Interviewer: The target is a BolA-like protein: MSLKAKLEEALTKALKPTFLELIDQSGGCGPSFVIKIVSKQFTNVKLLERHRMVNSAIAEHMPLIHSVSMKCKTPEEFHTETQNM

The starting antibody Fv is: VH: EVQLVESGGGLVQPGGSLRLSCAASGYTFKYNRVNWVRQAPGKGLEWVGDIYVYTSVTNYNQNFKDRFTISRDKSKNTAYLQMNSLRAEDTAVYYCARGGLDVEGSNDLAYWGQGTLVTVSS VL: DIQMTQSPSSLSASVGDRVTITCRASESLINLGSVNYNWFQQKPGKAPKLLIYSLSKLQSGVPSRFSGSGSGTDFTLTISSLQPEDFATYYCHQDYQPPEAFGQGTKVEIK

Predicted structure:
Amino acid sequence: MSLKAKLEEALTKALKPTFLELIDQSGGCGPSFVIKIVSKQFTNVKLLERHRMVNSAIAEHMPLIHSVSMKCKTPEEFHTETQNM
Amino acid sequence: EVQLVESGGGLVQPGGSLRLSCAASGYTFKYNRVNWVRQAPGKGLEWVGDIYVYTSVTNYNQNFKDRFTISRDKSKNTAYLQMNSLRAEDTAVYYCARGGLDVEGSNDLAYWGQGTLVTVSS
Amino acid sequence: DIQMTQSPSSLSASVGDRVTITCRASESLINLGSVNYNWFQQKPGKAPKLLIYSLSKLQSGVPSRFSGSGSGTDFTLTISSLQPEDFATYYCHQDYQPPEAFGQGTKVEIK
């Protein structure tokens, strides 16, 4: 199973996302990802704690990752964002 | 419009096996989760398990662990429920259900099929 | 696992009555927003129909006489003025974490 697939599995089991997208940006410096994740578990959770939840979910794989960035939204926040675009 | 159609139900003997299908049509199901829910005659609703279409990750109600397997075929927009070692108490209408298109709504069970009946009897 | 305890099991009511059905989740460690609590209506021979999601949000096409409220582990479905088409069985539901769970159901009967 690829590193991307392992991260997707870990995030899915831990955070039960309604939307999950990992964008592979590995350009030769090593594995790098942008994580776009929408989860009801982020409701009433401040952004720093959302990032901690994602980092905790993928912690086992972090030694293999050069960089990761993330966008963590609730379904309501994501719906509002798509309507404003 | 979004439609879910279950099929594959029927009469089966105890100890037998059956595979149910949940065919989906309409717009894309790329990031949706598909759920199986059952209802025994005259009883309430029981969540069986789910599959994430994007990742193929599954979750199961422990009552069915090791007897039921959920899978999917993205090219056919179809999810499957493989049921083995069937018992009389597995007699129920089996529904598939899923959340809204894309990430609309925050409920996993916004859209339901009409169900398929499984009868486990000698 | 989270268990959902629904009350009453059945009730009899007249058209025009205000009806309240309650549900309690077995665990208080879930998201305090309770946004993962939902209500379904089911008529005989039909699939369940989503009424209320995220505790209090009305699903598209559902009449405004249906409302949801609550906090913590306790939440309610209210029908402000019962109509003939509202005689059905109602289920509460949580979709925060697997296994997802439903209440036992409340059958709402005429008179």

Designer: All structures and binding outcomes here are computer predictions, not measurements.

Interviewer: Numbering each chain sequentially, what does VH Y31N/E104I with VL L32N do?

Designer: Predicted binding is improved, making this the running best. The start cannot be placed reliably on the target, but this mutant can. In CDR-H3, VH Ile104 rests against the target's Thr18, Pro75 and Phe78, a largely nonpolar patch that plausibly suits isoleucine better than glutamate. VH Asn31 only grazes target Thr18, and VL Asn32 brushes the region around Thr43. No single swap can take the credit.

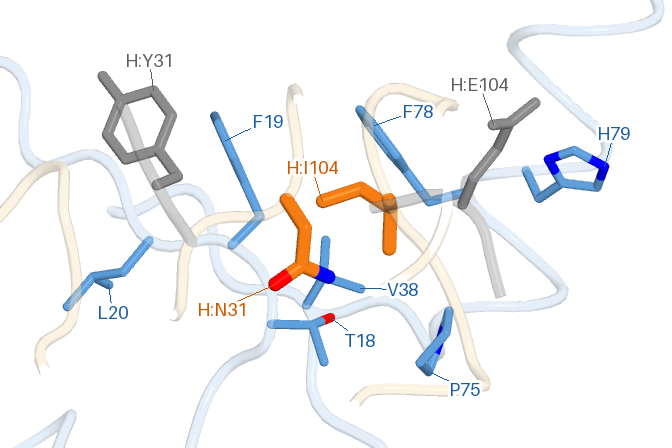
VH E104I and Y31N near target Thr18, Pro75 and Phe78, with old side chains gray, new ones orange and target residues blue. Dashes in these pictures mark polar contacts in a single prediction; the text follows the consensus of the predictions, so the two can differ.

Interviewer: What about VH I104V with VL N32S/G33R?

Designer: Predicted binding is unchanged, so the running best stays. The smaller VH Val104 meets target His79 instead of the earlier patch, VL Ser32 loses touch, and VL Arg33 makes only glancing contact. VH Tyr54 gains target Leu20 and Glu21, while VH Asn32 loses a backbone hydrogen bond to Thr18, so the changes may cancel.

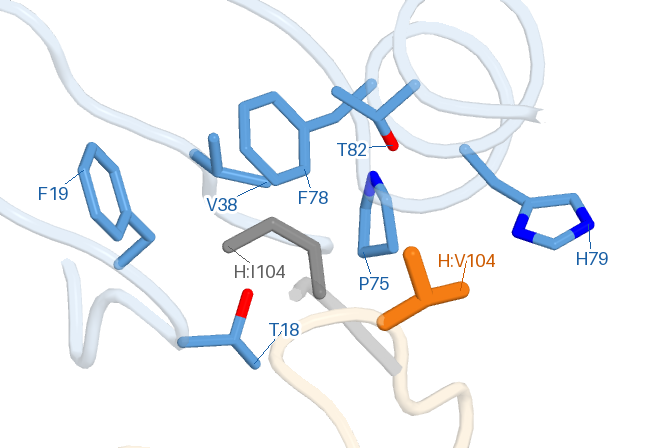
VH I104V near target Thr18, Pro75, Phe78 and His79.

Interviewer: And VL D95W?

Designer: It brings a large predicted loss and is dropped. VL Asp95, in CDR-L3, forms a salt bridge with target Lys40 and a backbone hydrogen bond to Lys16. With tryptophan, no dependable pose remains. Lost charge, added bulk or both could be responsible.

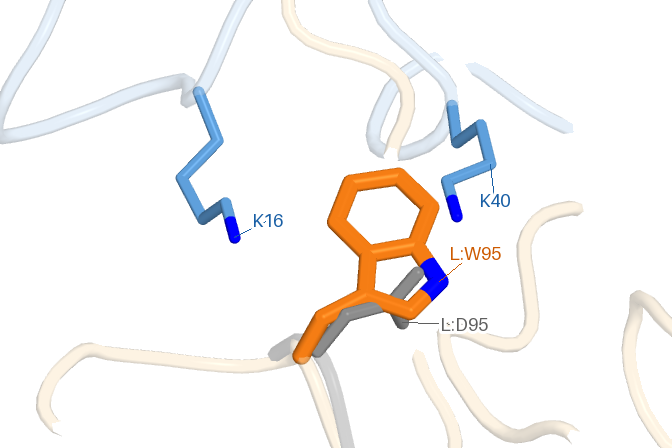
VL D95W laid onto the earlier design's pose, beside target Lys16 and Lys40.

Interviewer: How does VH R33W fare?

Designer: Computed binding goes up sharply, and this becomes the running best. VH Arg33, in CDR-H1, puts positive charge beside target Lys16. Tryptophan removes that likely repulsion, lies against Thr12 and Lys16, and hydrogen-bonds to the backbone of Pro17.

The pose also shifts. VH Asp50 now forms a salt bridge with target Lys16, and VH Asn31 reaches Phe19 and bonds to the Leu20 backbone. Some earlier contacts go, including the bond from VL Asp95 to Lys16.

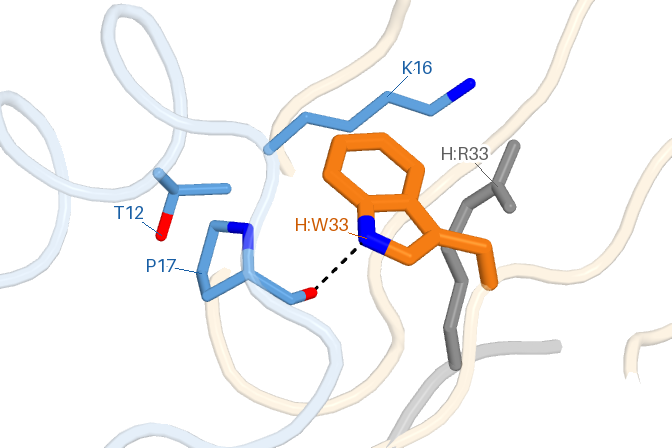
VH R33W beside target Thr12, Lys16 and Pro17.

Interviewer: What happens with VH T55A/D102P?

Designer: Predicted affinity is much lower, so neither swap is kept. VH Thr55, in CDR-H2, sits against Glu8 and Thr12 on a target helix and hydrogen-bonds to Thr12. Alanine has no hydroxyl and keeps only Glu8. VH Pro102 trades the aspartate's faint contact with His79 for Phe19 and Phe78, but may constrain CDR-H3. Either swap could explain the loss.

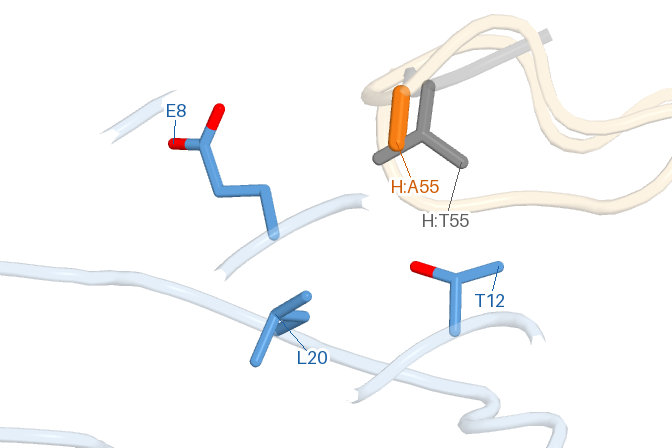
VH T55A near target Glu8, Thr12 and Leu20.

Interviewer: And VL D95M?

Designer: Predicted binding holds level, and Asp95 stays. Methionine gives up the salt bridge with target Lys40 but lies against that residue instead, so the charge seems dispensable here. Bulk may have been tryptophan's problem, although that swap comes from a different background and pose.

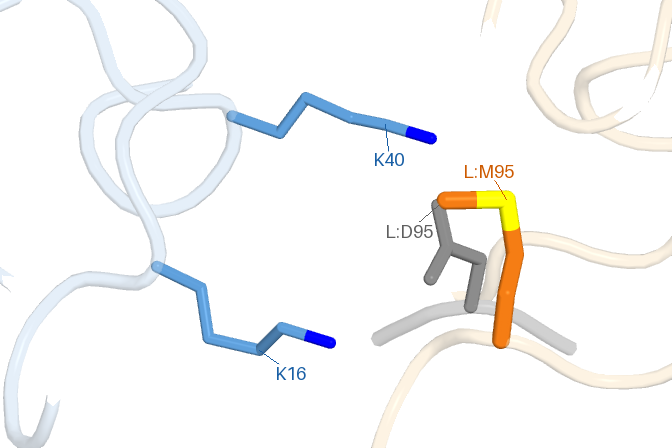
VL D95M beside target Lys16 and Lys40.

Interviewer: What does VH D50R/T55V with VL V35I give?

Designer: A large predicted loss, and it is set aside. VH Arg50 replaces the salt bridge to target Lys16 with a like charge that hardly reaches it. VH Val55 has threonine's shape without its hydroxyl, touching Glu8 and Glu9 but losing Thr12. VL Ile35 loses the valine's contact with target Thr43. A new contact between VL Pro98 and Lys16 does not compensate, and the blame cannot be divided.

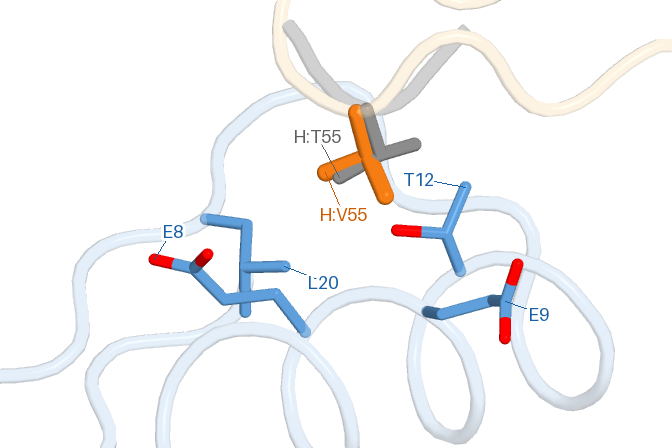
VH T55V near target Glu8, Glu9 and Thr12.

Interviewer: How about VH V57A/I104T with VL N32Y?

Designer: Computed binding goes down steeply, leaving the running best in place. VH Val57 covers Glu9, Thr12 and Lys13 on the target helix, and alanine no longer reaches Glu9. VH Ile104, which in this pose lies against Pro75, Glu76 and His79, becomes a threonine that just skims Pro75. VL Tyr32 stays peripheral. VH Asn31 also loses its bond to Leu20. Thinner packing at both VH sites is a plausible cause.

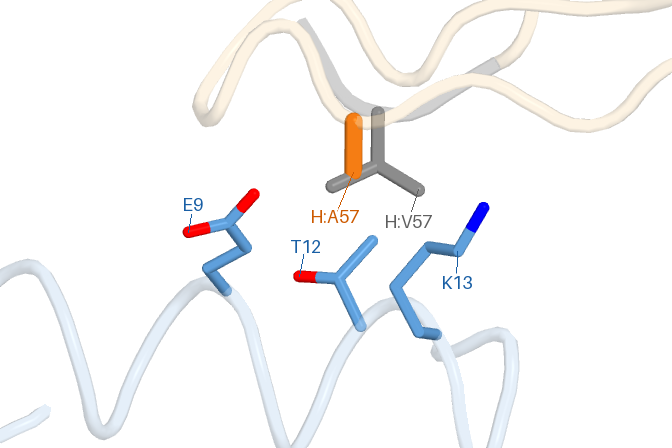
VH V57A beside target Glu9, Thr12 and Lys13.

Interviewer: And VH V57W?

Designer: Predicted binding is reduced, so valine stays. Tryptophan touches the same target residues, Glu9, Thr12 and Lys13, while VH Ile104 loses His79. The local contacts don't explain the loss, though the larger ring may nudge the binder out of position.

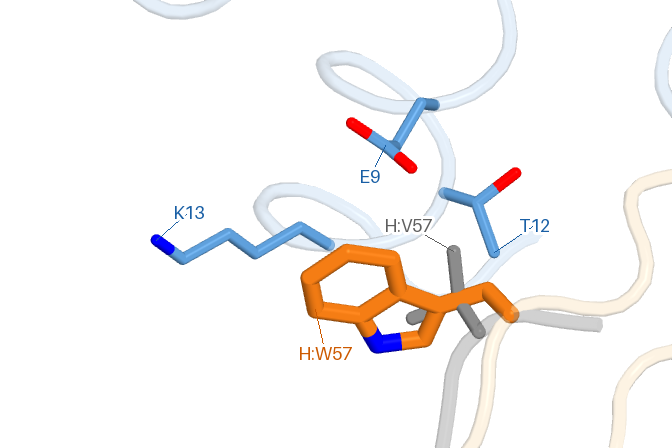
VH V57W beside target Glu9, Thr12 and Lys13.

Interviewer: What comes of VH N31Y/W33P?

Designer: Predicted affinity falls a long way, and the pair is discarded. VH Pro33 keeps none of tryptophan's contacts, and VH Tyr31 leaves target Phe19 and Leu20 for Phe78. VH Asp108 takes over the Lys16 salt bridge from Asp50, and VH Tyr54 loses Glu8. The interface appears to reorganize, with either swap a possible trigger.

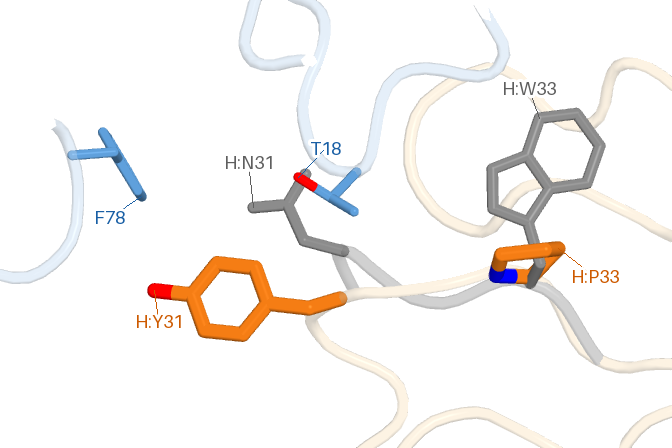
VH N31Y/W33P near target Thr18 and Phe78, with the old binder laid onto the new pose.

Interviewer: What about VH W33R with VL N32L/K57T?

Designer: Predicted binding is greatly reduced, and nothing carries forward. The mutant has no reliable pose. It gives up the contacts of VH Trp33, the light touch of VL Asn32 on the target's Thr43 loop, and a salt bridge from VL Lys57 to target Glu76. Arginine is a suspect given the isolated R33W result, but the VL swaps may contribute.

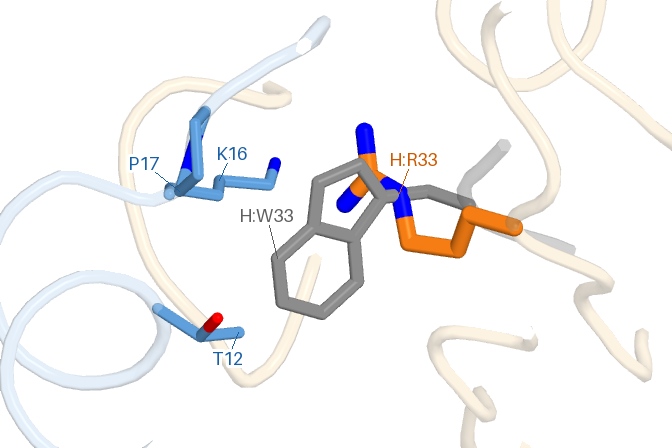
VH W33R beside target Thr12, Lys16 and Pro17.

Interviewer: And VH D102N/N107I?

Designer: That gives a predicted gain and a new running best. VH Asn102 settles against target His79, which aspartate only brushes, while VH Ile104 lets go of it. VH residue 107 has no consistent target contact before or after. VH Ser106 and VL Asp95 both gain backbone hydrogen bonds to target Lys40. CDR-H3 may be seated better, though neither swap is isolated.

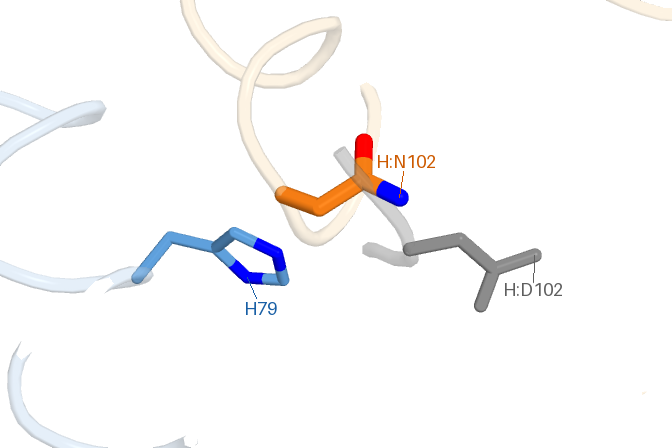
VH D102N beside target His79.

Interviewer: What does VH D50Y do?

Designer: Computed binding goes down markedly, so Asp50 is retained. Tyrosine still touches target Lys16 but cannot form the salt bridge, and VL Asp95 loses its backbone bond to Lys40. This swap stands alone and agrees with the mutant containing D50R, suggesting that a small acidic side chain matters here.

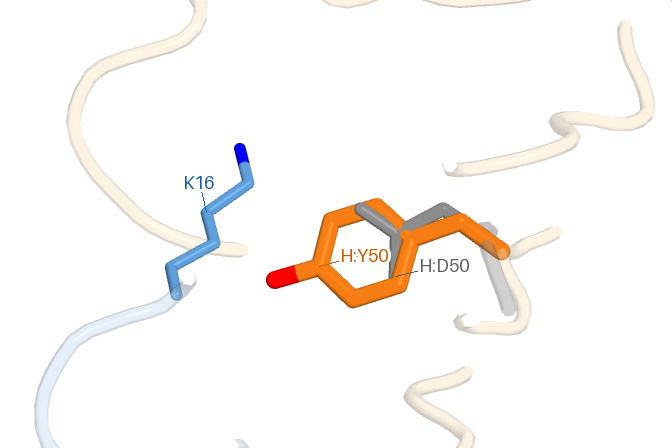
VH D50Y beside target Lys16.

Interviewer: How does VH S106A with VL N31R/S34V turn out?

Designer: There is no real change in predicted binding, and the running best stands. VH Ala106 still touches target Lys40 but loses serine's contact with Pro75 and the backbone bond to Lys40. VL residue 31 stays clear of the target, and VL Val34 meets Thr43 as serine does. These positions appear tolerant, at least in this combination.

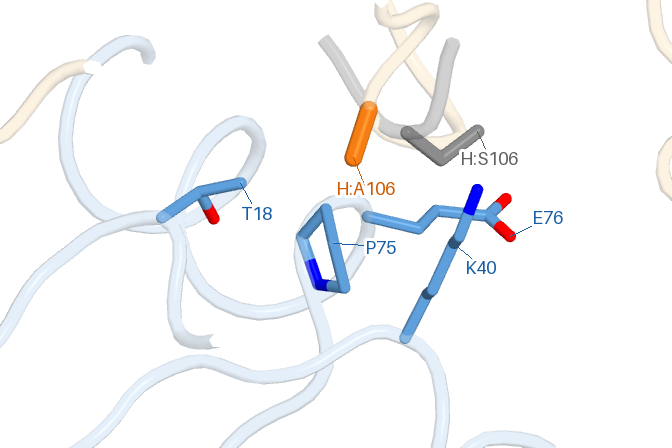
VH S106A near target Lys40, Pro75 and Glu76.

Interviewer: And VH N31S/N102M/G105N?

Designer: Predicted affinity is far lower, and the swaps are not kept. The shorter VH Ser31 loses the hydrogen bond to the target's Leu20 backbone and merely skims that strand. VH Met102 leaves His79 for a faint contact with Phe78. VH Asn105 grazes Pro75 rather than Thr18, and replacing glycine may restrict the loop. Their separate effects are unknown.

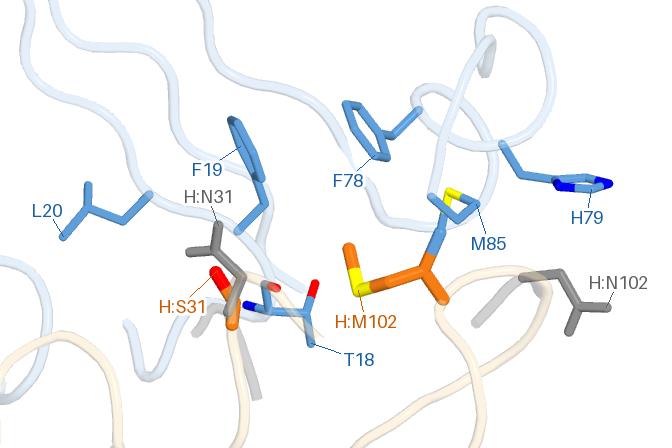
VH N31S/N102M near target Phe19, Leu20, Phe78 and His79.

Interviewer: Which design is best overall?

Designer: The one carrying VH Y31N/R33W/D102N/E104I/N107I and VL L32N. Its predicted binding is greatly improved over the start, with a confidently modelled interface: VH: EVQLVESGGGLVQPGGSLRLSCAASGYTFKNNWVNWVRQAPGKGLEWVGDIYVYTSVTNYNQNFKDRFTISRDKSKNTAYLQMNSLRAEDTAVYYCARGGLNVIGSIDLAYWGQGTLVTVSS VL: DIQMTQSPSSLSASVGDRVTITCRASESLINNGSVNYNWFQQKPGKAPKLLIYSLSKLQSGVPSRFSGSGSGTDFTLTISSLQPEDFATYYCHQDYQPPEAFGQGTKVEIK

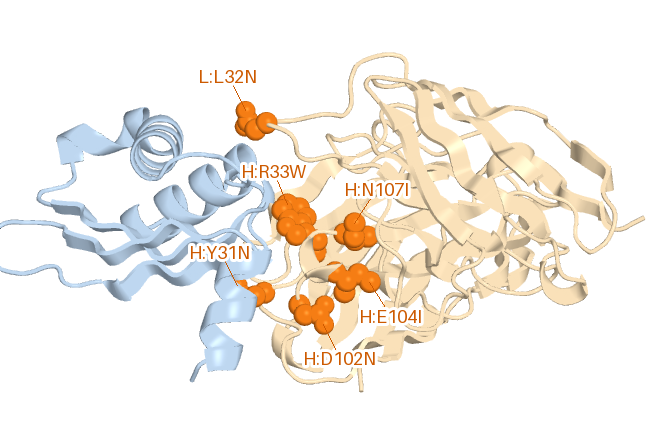
The whole final complex, with the target pale blue, the binder pale orange and side chains that differ from the start as orange spheres.

Interviewer: What does this target want from a binder?

Designer: The predictions most clearly favor an aromatic side chain at VH 33 and an acid at VH 50, both meeting target Lys16. Along the target's Glu8 to Lys13 helix, they favor compact VH Val57 and, less certainly, the hydroxyl of VH Thr55, with VH Tyr54 bonding to Glu8. VH Asn31 and Tyr52 supply hydrogen bonds to the strand backbone at Leu20.

In CDR-H3, the favored design places neutral Asn102 against target His79 and Val103 against Glu76, and keeps a nonpolar residue at 104, though the swaps there are never isolated. Target Lys40 is held by VH Ser106 and Asp108 and VL Asn36 and Asp95, with some room for substitution at VH 106 and VL 95. VL Asn32 and Ser34 meet the loop at Thr43 and Asn44.

The predictions argue against positive charge near target Lys16, giving up the salt bridge to it, and bulky rings at VH 50, VH 57 or, in the earlier pose, VL 95.